# Reading the interface between a minibinder and an anti-sigma factor antagonist

The starting design is a 66-residue minibinder that rests two helices against its target, an anti-sigma factor antagonist from Streptomycetaceae. All structures and changes in binding here come from computation, not experiment.

Target sequence: MGRGGDDSARPVEVAVRRSGGAMVLAVRGELDLDSFEPLRAALSEAVRQDASLVVVDMSQVTFCDSSTMNVLLRADADLGPGRLRIAAPSPFVARLFGLVGLQMVLPLRDTVEEALAGSEDLA

Starting design: SPIYTFILDNFLLFSNRFEDAIERGASKEEIQEAERKLPLFFKYERQFFSGKITFEEFQRLVNGLK

Backbone model:
């Protein structure tokens, strides 16, 4: 099935780590229909583990589109309210989220540290 | 937002059309047409996200794929 850009595939890497009781998914690369599966799989695992907080670190994400937004929204629905936060989107990705209005549904934080700490002011 | 709704509705439309055509054993021509259209949706979406086209033009291009 198709490909992005000029016929080249672009690998996406997801590094999973724990920080206290939270899972942090550090994503690297361009997220599109052909490349989002590592993120989808990591989110699916966090749902299966009933993670109390999942932070998706987007600091190394250079692009995403509606296929990835759908993956994030499904994970948010599956985890339940207040358990999925997006951290550190680049200025370009943050602008895409603002253009679409994704921030009205998913909490965005400027840094992973902010997404992990200060969560009591959100409840 | 109408942008959010338009994007997600059409992402699902084109993705489901391709998957449904395969599942029901549609003709090769129909499967190939659906397979061609999904990347075009994402191409137009990327043009909109990059500011190369307006939302109105994005809507026109996507509606022309249907």
């Amino acid at each position: 099935m198709g490909r992005g850009g000029d016929d080249s595939a672009r690998p996406v890497e997801v590094a999973v780590r724990r920080s206290g009781g939270a899972m942090v998914l550090a994503v690297r690369g361009e997220l599109d229909l052909d490349s989002f599966e590592p993120l989808r799989a990591a989110l699916s695992e966090a749902v299966r583990q009933d993670a109390s907080l999942v932070v998706v670190d987007m600091s190394q994400v250079t692009f995403c589109d509606s296929s990835t937004m759908n993956v994030l929204l499904r994970a948010d629905a599956d985890l339940g309210p207040g358990r999925l936060r997006i951290a550190a989107p680049s200025p370009f990705v943050a602008r895409l989220f603002g253009l679409v209005g994704l921030q009205m549904v998913l909490p965005l934080r400027d840094t992973v540290e902010e997404a992990l700490a200060g969560s009591e002011d959100l409840a | 937002s109408p942008i959010y709704t338009f994007i997600l509705d059409n992402f699902l439309l084109f993705s489901n059309r391709f998957e449904d055509a395969i599942e029901r054993g549609a003709s090769k021509e129909e499967i190939q047409e659906a397979e061609r259209k999904l990347p075009l949706f994402f191409k137009y979406e990327r043009q909109f996200f990059s500011g190369k086209i307006t939302f109105e033009e994005f809507q026109r291009l996507v509606n022309g794929l249907k």

On the binder's first helix, Y4 lies against target L73 and V100, and F11 against target S66, S67 and N70. On the second, L38 and F42 meet target L33, E45 hydrogen-bonds to target S66, and R46 forms a salt bridge with target E30. Binder F48 and F49 cover a hydrophobic patch made of target M69, L96, L99 and V100.

Each design is compared with the working design, the best so far, which is initially the starting sequence.

## 1. What do Y4H and F49M do together?

The pair ranks lower, and no reliable pose emerges. Binder Y4 covers target L73 and V100, while F49 covers target D65, M69, L96 and V100. A smaller polar ring and a flexible chain may fit these largely nonpolar surfaces less well, but their effects cannot be separated.

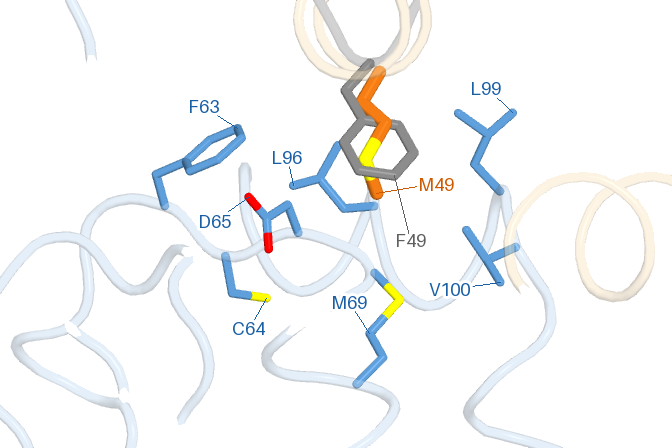
F49M, overlaid on the earlier pose near target M69, L96 and V100, with the old side chain gray, the new one orange and target residues blue. These views use one predicted model apiece and draw its polar contacts as dashes; only those that persist from model to model count as bonds in the text.

## 2. How does I3D with E45H fare?

This design ranks worse, and its placement is uncertain. Binder I3 only grazes target L99 and V100, whereas E45 hydrogen-bonds to target S66 despite the nearby negative charge of target D65. Disturbing those bonds could be costly, as could putting aspartate beside nonpolar residues.

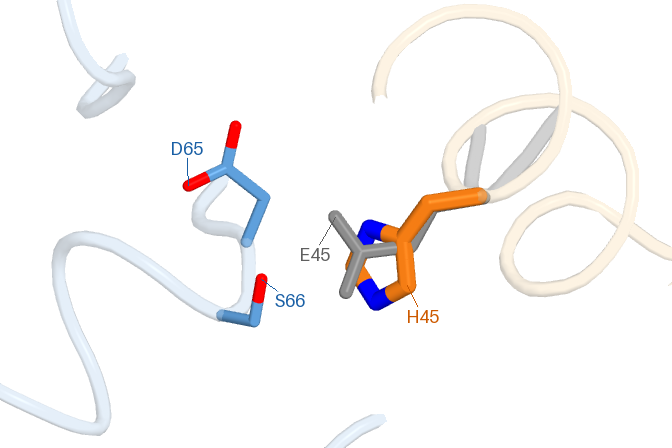
E45H, overlaid on the earlier pose beside target D65 and S66.

## 3. What happens with P39R?

It ranks far higher. Proline at this second-helix position makes no lasting contact, while arginine reaches target D34 and forms a salt bridge. That contact probably helps, and removing proline may also steady the helix. P39R joins the working design.

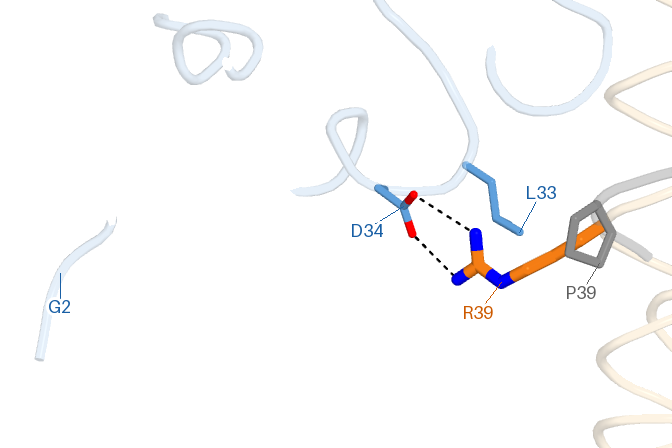
P39R near target L33 and D34.

## 4. Where does I7Y with F49N rank?

It ranks far lower, with no dependable pose. Binder I7, on the first helix, only brushes target S66 and V100, while F49 sits on the hydrophobic patch. Tyrosine may crowd the first site, or polar asparagine may suit the second poorly.

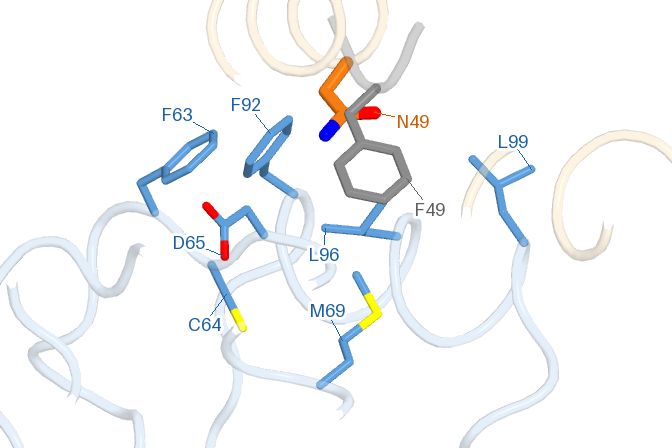
F49N near target F63, M69, L96 and L99.

## 5. What follows from F41N and R46P?

The design ranks far worse and cannot be placed with confidence. Binder F41 hardly meets target S66, but R46 pairs with target E30 and leans on target F63. Proline cannot supply that charge and tends to disrupt helices, although F41N may contribute too.

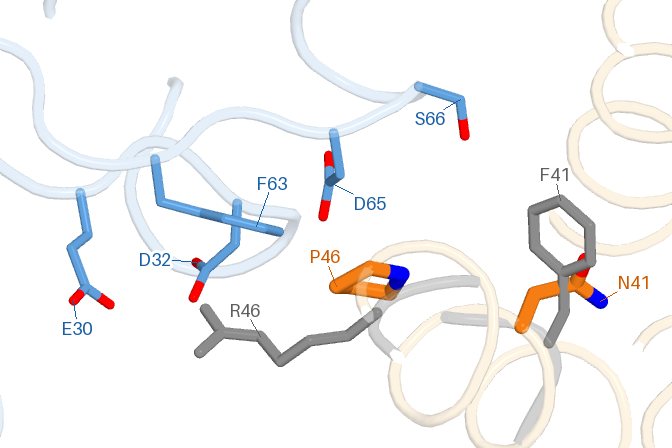
R46P and F41N, overlaid on the earlier pose near target E30, F63 and S66.

## 6. What does R46P do alone?

It also ranks far worse, again without a reliable pose. R46P is therefore enough for a large drop, which could reflect the missing salt bridge to target E30, a distorted second helix, or both.

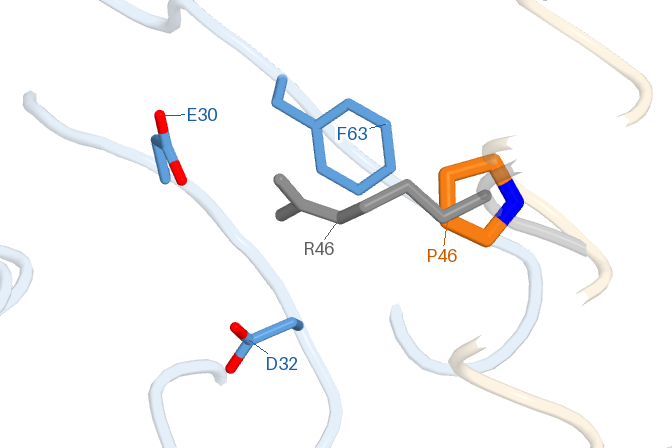
R46P, overlaid on the earlier pose near target E30, D32 and F63.

## 7. How do S1Y and R46L change the ranking?

Together they rank far lower, leaving the pose unresolved. Binder S1, in the opening loop, hydrogen-bonds to the backbone of target V100. Leucine suits helices but cannot pair with target E30, so the result fits a role for the charge of binder R46, though S1Y prevents a firm conclusion.

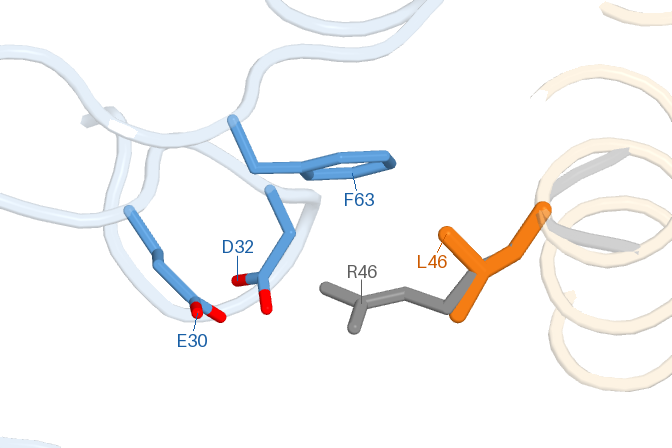
R46L, overlaid on the earlier pose near target E30 and F63.

## 8. What is the effect of F42Y?

The design ranks lower. Phenylalanine touches target L33, D65 and S67, and tyrosine trades the D65 contact for S66. Binder F11 also loses target S67, and binder L38 loses target L33, suggesting that making room for the hydroxyl unsettles neighboring packing.

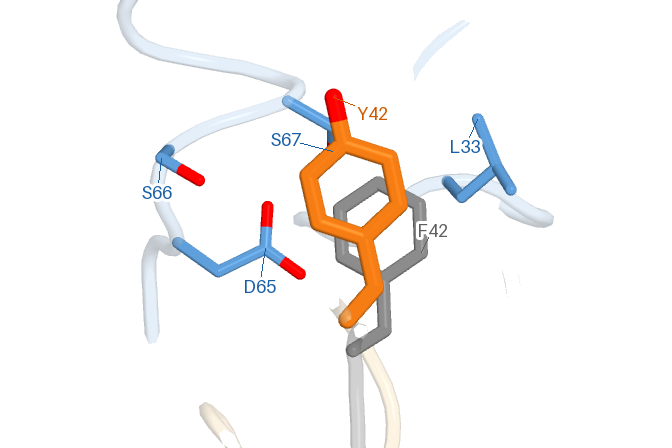
F42Y beside target L33, D65, S66 and S67.

## 9. How does F49A compare?

It ranks far worse, and no trustworthy pose results. In the working design, F49 spans target F63, D65, M69, L96 and V100. Alanine's methyl group probably leaves much of that surface uncovered.

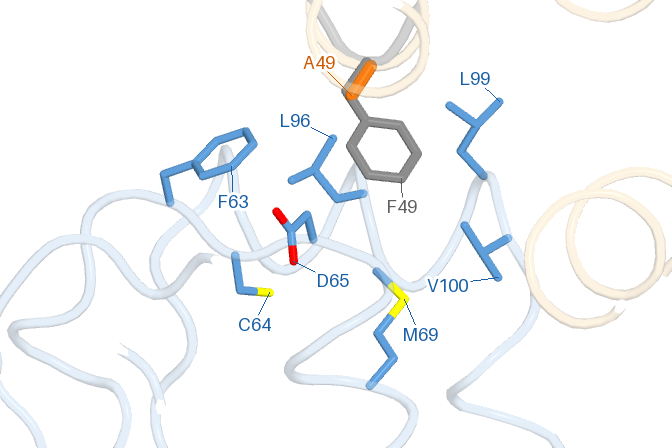
F49A, overlaid on the earlier pose near target M69, L96 and V100.

## 10. What about F49Y?

The rank is about the same. Tyrosine keeps target F63, D65, L96 and V100, and exchanges M69 for L99. The retained ring seems to provide comparable packing. The working design keeps F49.

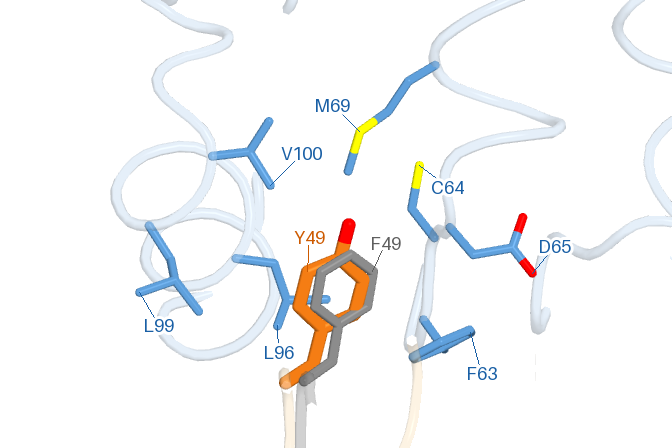
F49Y among target F63, M69, L96, L99 and V100.

## 11. Where does Y4L place the design?

It ranks far better. Tyrosine contacts target L73, V100 and V105, whereas leucine settles against target V100 and L102. Binder I7 now meets target S66, and binder L8 meets target N70, so the smaller nonpolar side chain may let the first helix seat more closely. Y4L is carried forward with P39R.

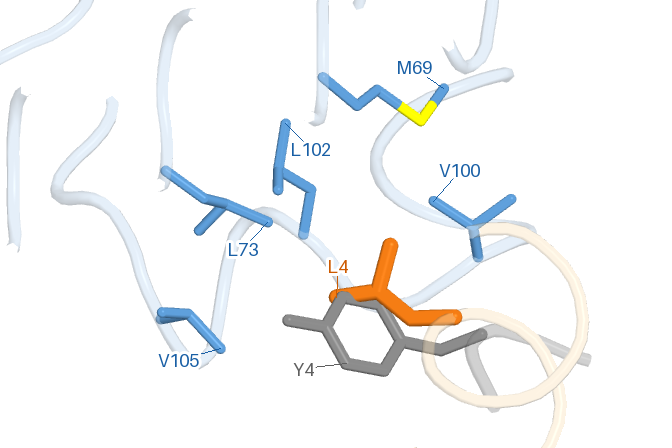
Y4L near target L73, V100, L102 and V105.

## 12. What does F11W do?

This mutation ranks far lower. Phenylalanine lies against target S67 and N70, but tryptophan retains only N70. Its fused rings may be too bulky to sit well along this target helix.

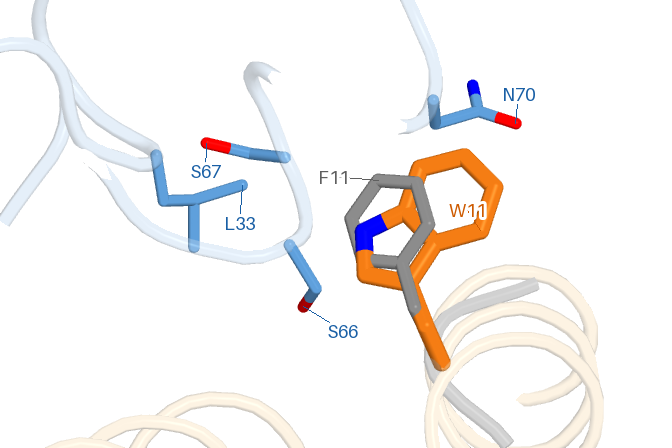
F11W beside target S66, S67 and N70.

## 13. How do I7V and F11H fare together?

They leave the rank essentially unchanged. The shorter valine keeps target S66 but loses V100. Histidine keeps target S67 and N70 and adds packing and a hydrogen bond to S66. Gain and loss may cancel, and neither mutation is retained.

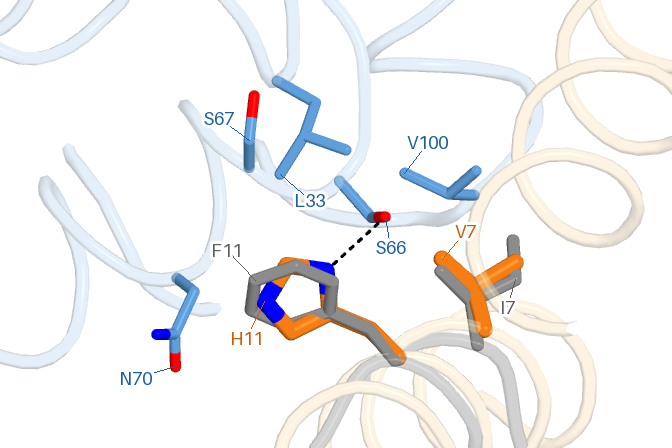
F11H and I7V near target S66, S67, N70 and V100.

## 14. What comes of F49V?

It ranks about level with the working design. Valine gives up target D65, M69 and V100, keeps L96, and gains F92, L99 and a backbone hydrogen bond to R95. Binder L4 picks up target M69. This repacking may compensate for the missing ring, but the working design keeps F49.

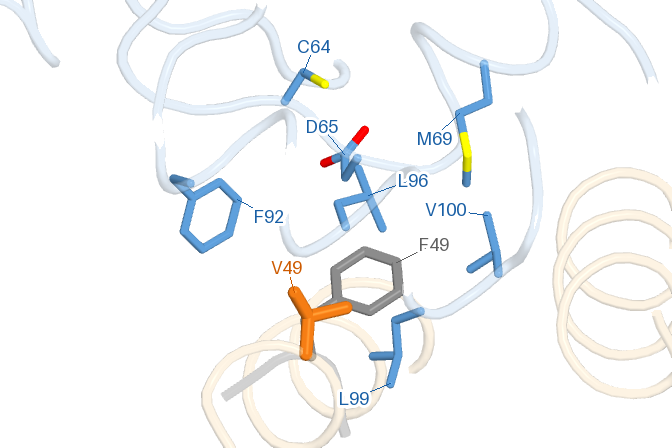
F49V near target M69, F92, L96 and L99.

## 15. How does F49D rank?

It ranks far lower, with no convincing pose. Aspartate puts a negative charge where phenylalanine meets the hydrophobic patch and target D65. Burying that charge near another acid is a likely penalty.

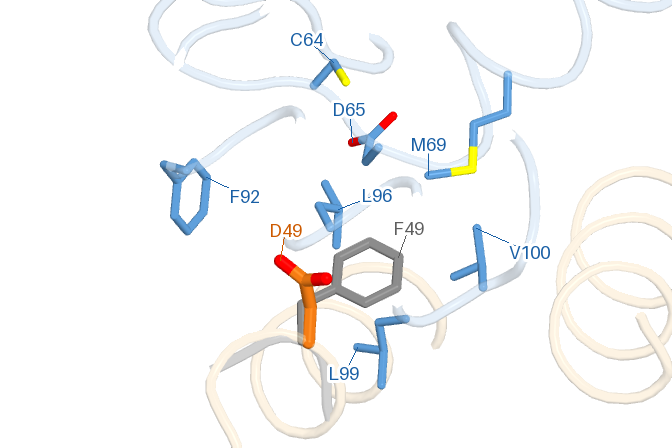
F49D, overlaid on the earlier pose near target D65, M69 and L96.

## 16. What happens with E19R?

The design ranks worse. Neither glutamate nor arginine at this first-helix position holds a steady contact with the target, so the contacts do not explain the result.

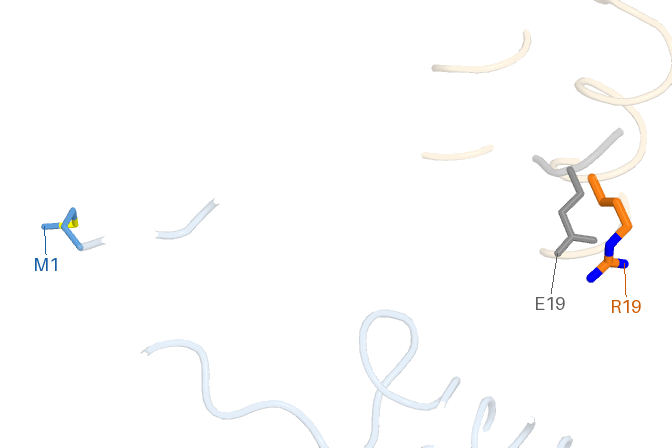
E19R, shown with target M1.

## 17. What do F11Y and F42L do in combination?

The pair ranks higher. Binder Y11 keeps target S67 and N70 and adds S66, a polar stretch that may suit tyrosine. Binder L42 keeps target L33 while releasing D65 and S67, and binder L4 gains a hydrogen bond between its backbone and that of target V100. Neither mutation can be credited alone, and both enter the working design.

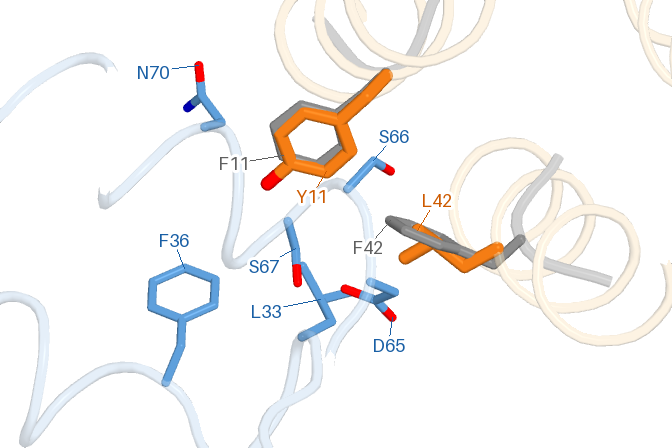
F11Y and F42L near target L33, D65, S66, S67 and N70.

## 18. How does R39Y compare?

The rank barely moves. Arginine touches target L33 and forms the salt bridge with D34. Tyrosine lies against both and hydrogen-bonds to D34, which suggests that engaging this target loop matters more than carrying a charge. Binder R39 stays.

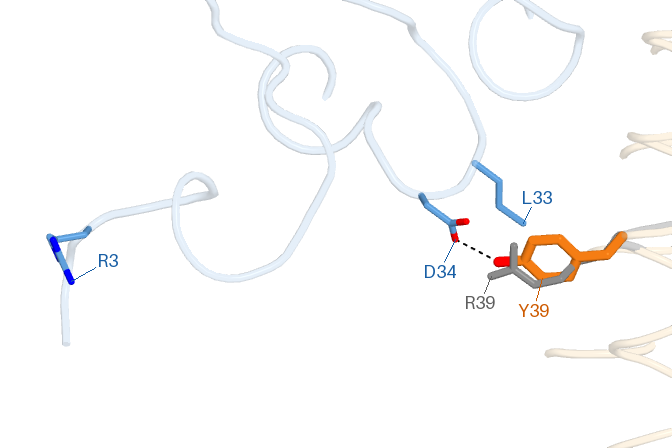
R39Y beside target L33 and D34.

## What this target wants from a binder

The best overall is design 17, which carries Y4L, F11Y, P39R and F42L. It ranks far higher than the start and has a confidently predicted interface.

Final design: SPILTFILDNYLLFSNRFEDAIERGASKEEIQEAERKLRLFLKYERQFFSGKITFEEFQRLVNGLK

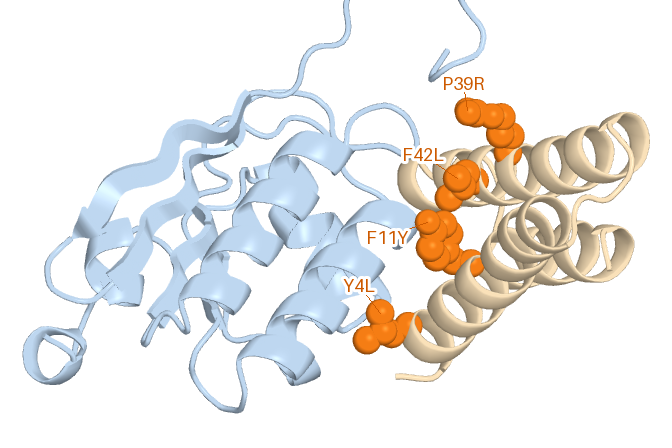
The final complex, with the target pale blue, the binder pale orange and side chains that differ from the start as orange spheres.

On the target's hydrophobic surface, the predictions favor leucine at binder position 4, against target V100 and L102, and enough nonpolar bulk at binder position 49 to pack around target L96. Phenylalanine, tyrosine and valine all serve at 49.

Along target S66, S67 and N70, they favor a single aromatic ring at binder position 11, with the best design pairing tyrosine there with binder L42 against target L33. That design also retains binder E45 and its hydrogen bonds to target S66.

Near the target's acidic loop residues, the predictions favor side chains that can reach and pair with them: arginine or tyrosine at binder position 39 for target D34, and arginine at binder position 46 for target E30. In the binder, they argue against alanine or aspartate at 49, proline at 46, tryptophan at 11, tyrosine at 42 and, for reasons that remain unclear, arginine at 19.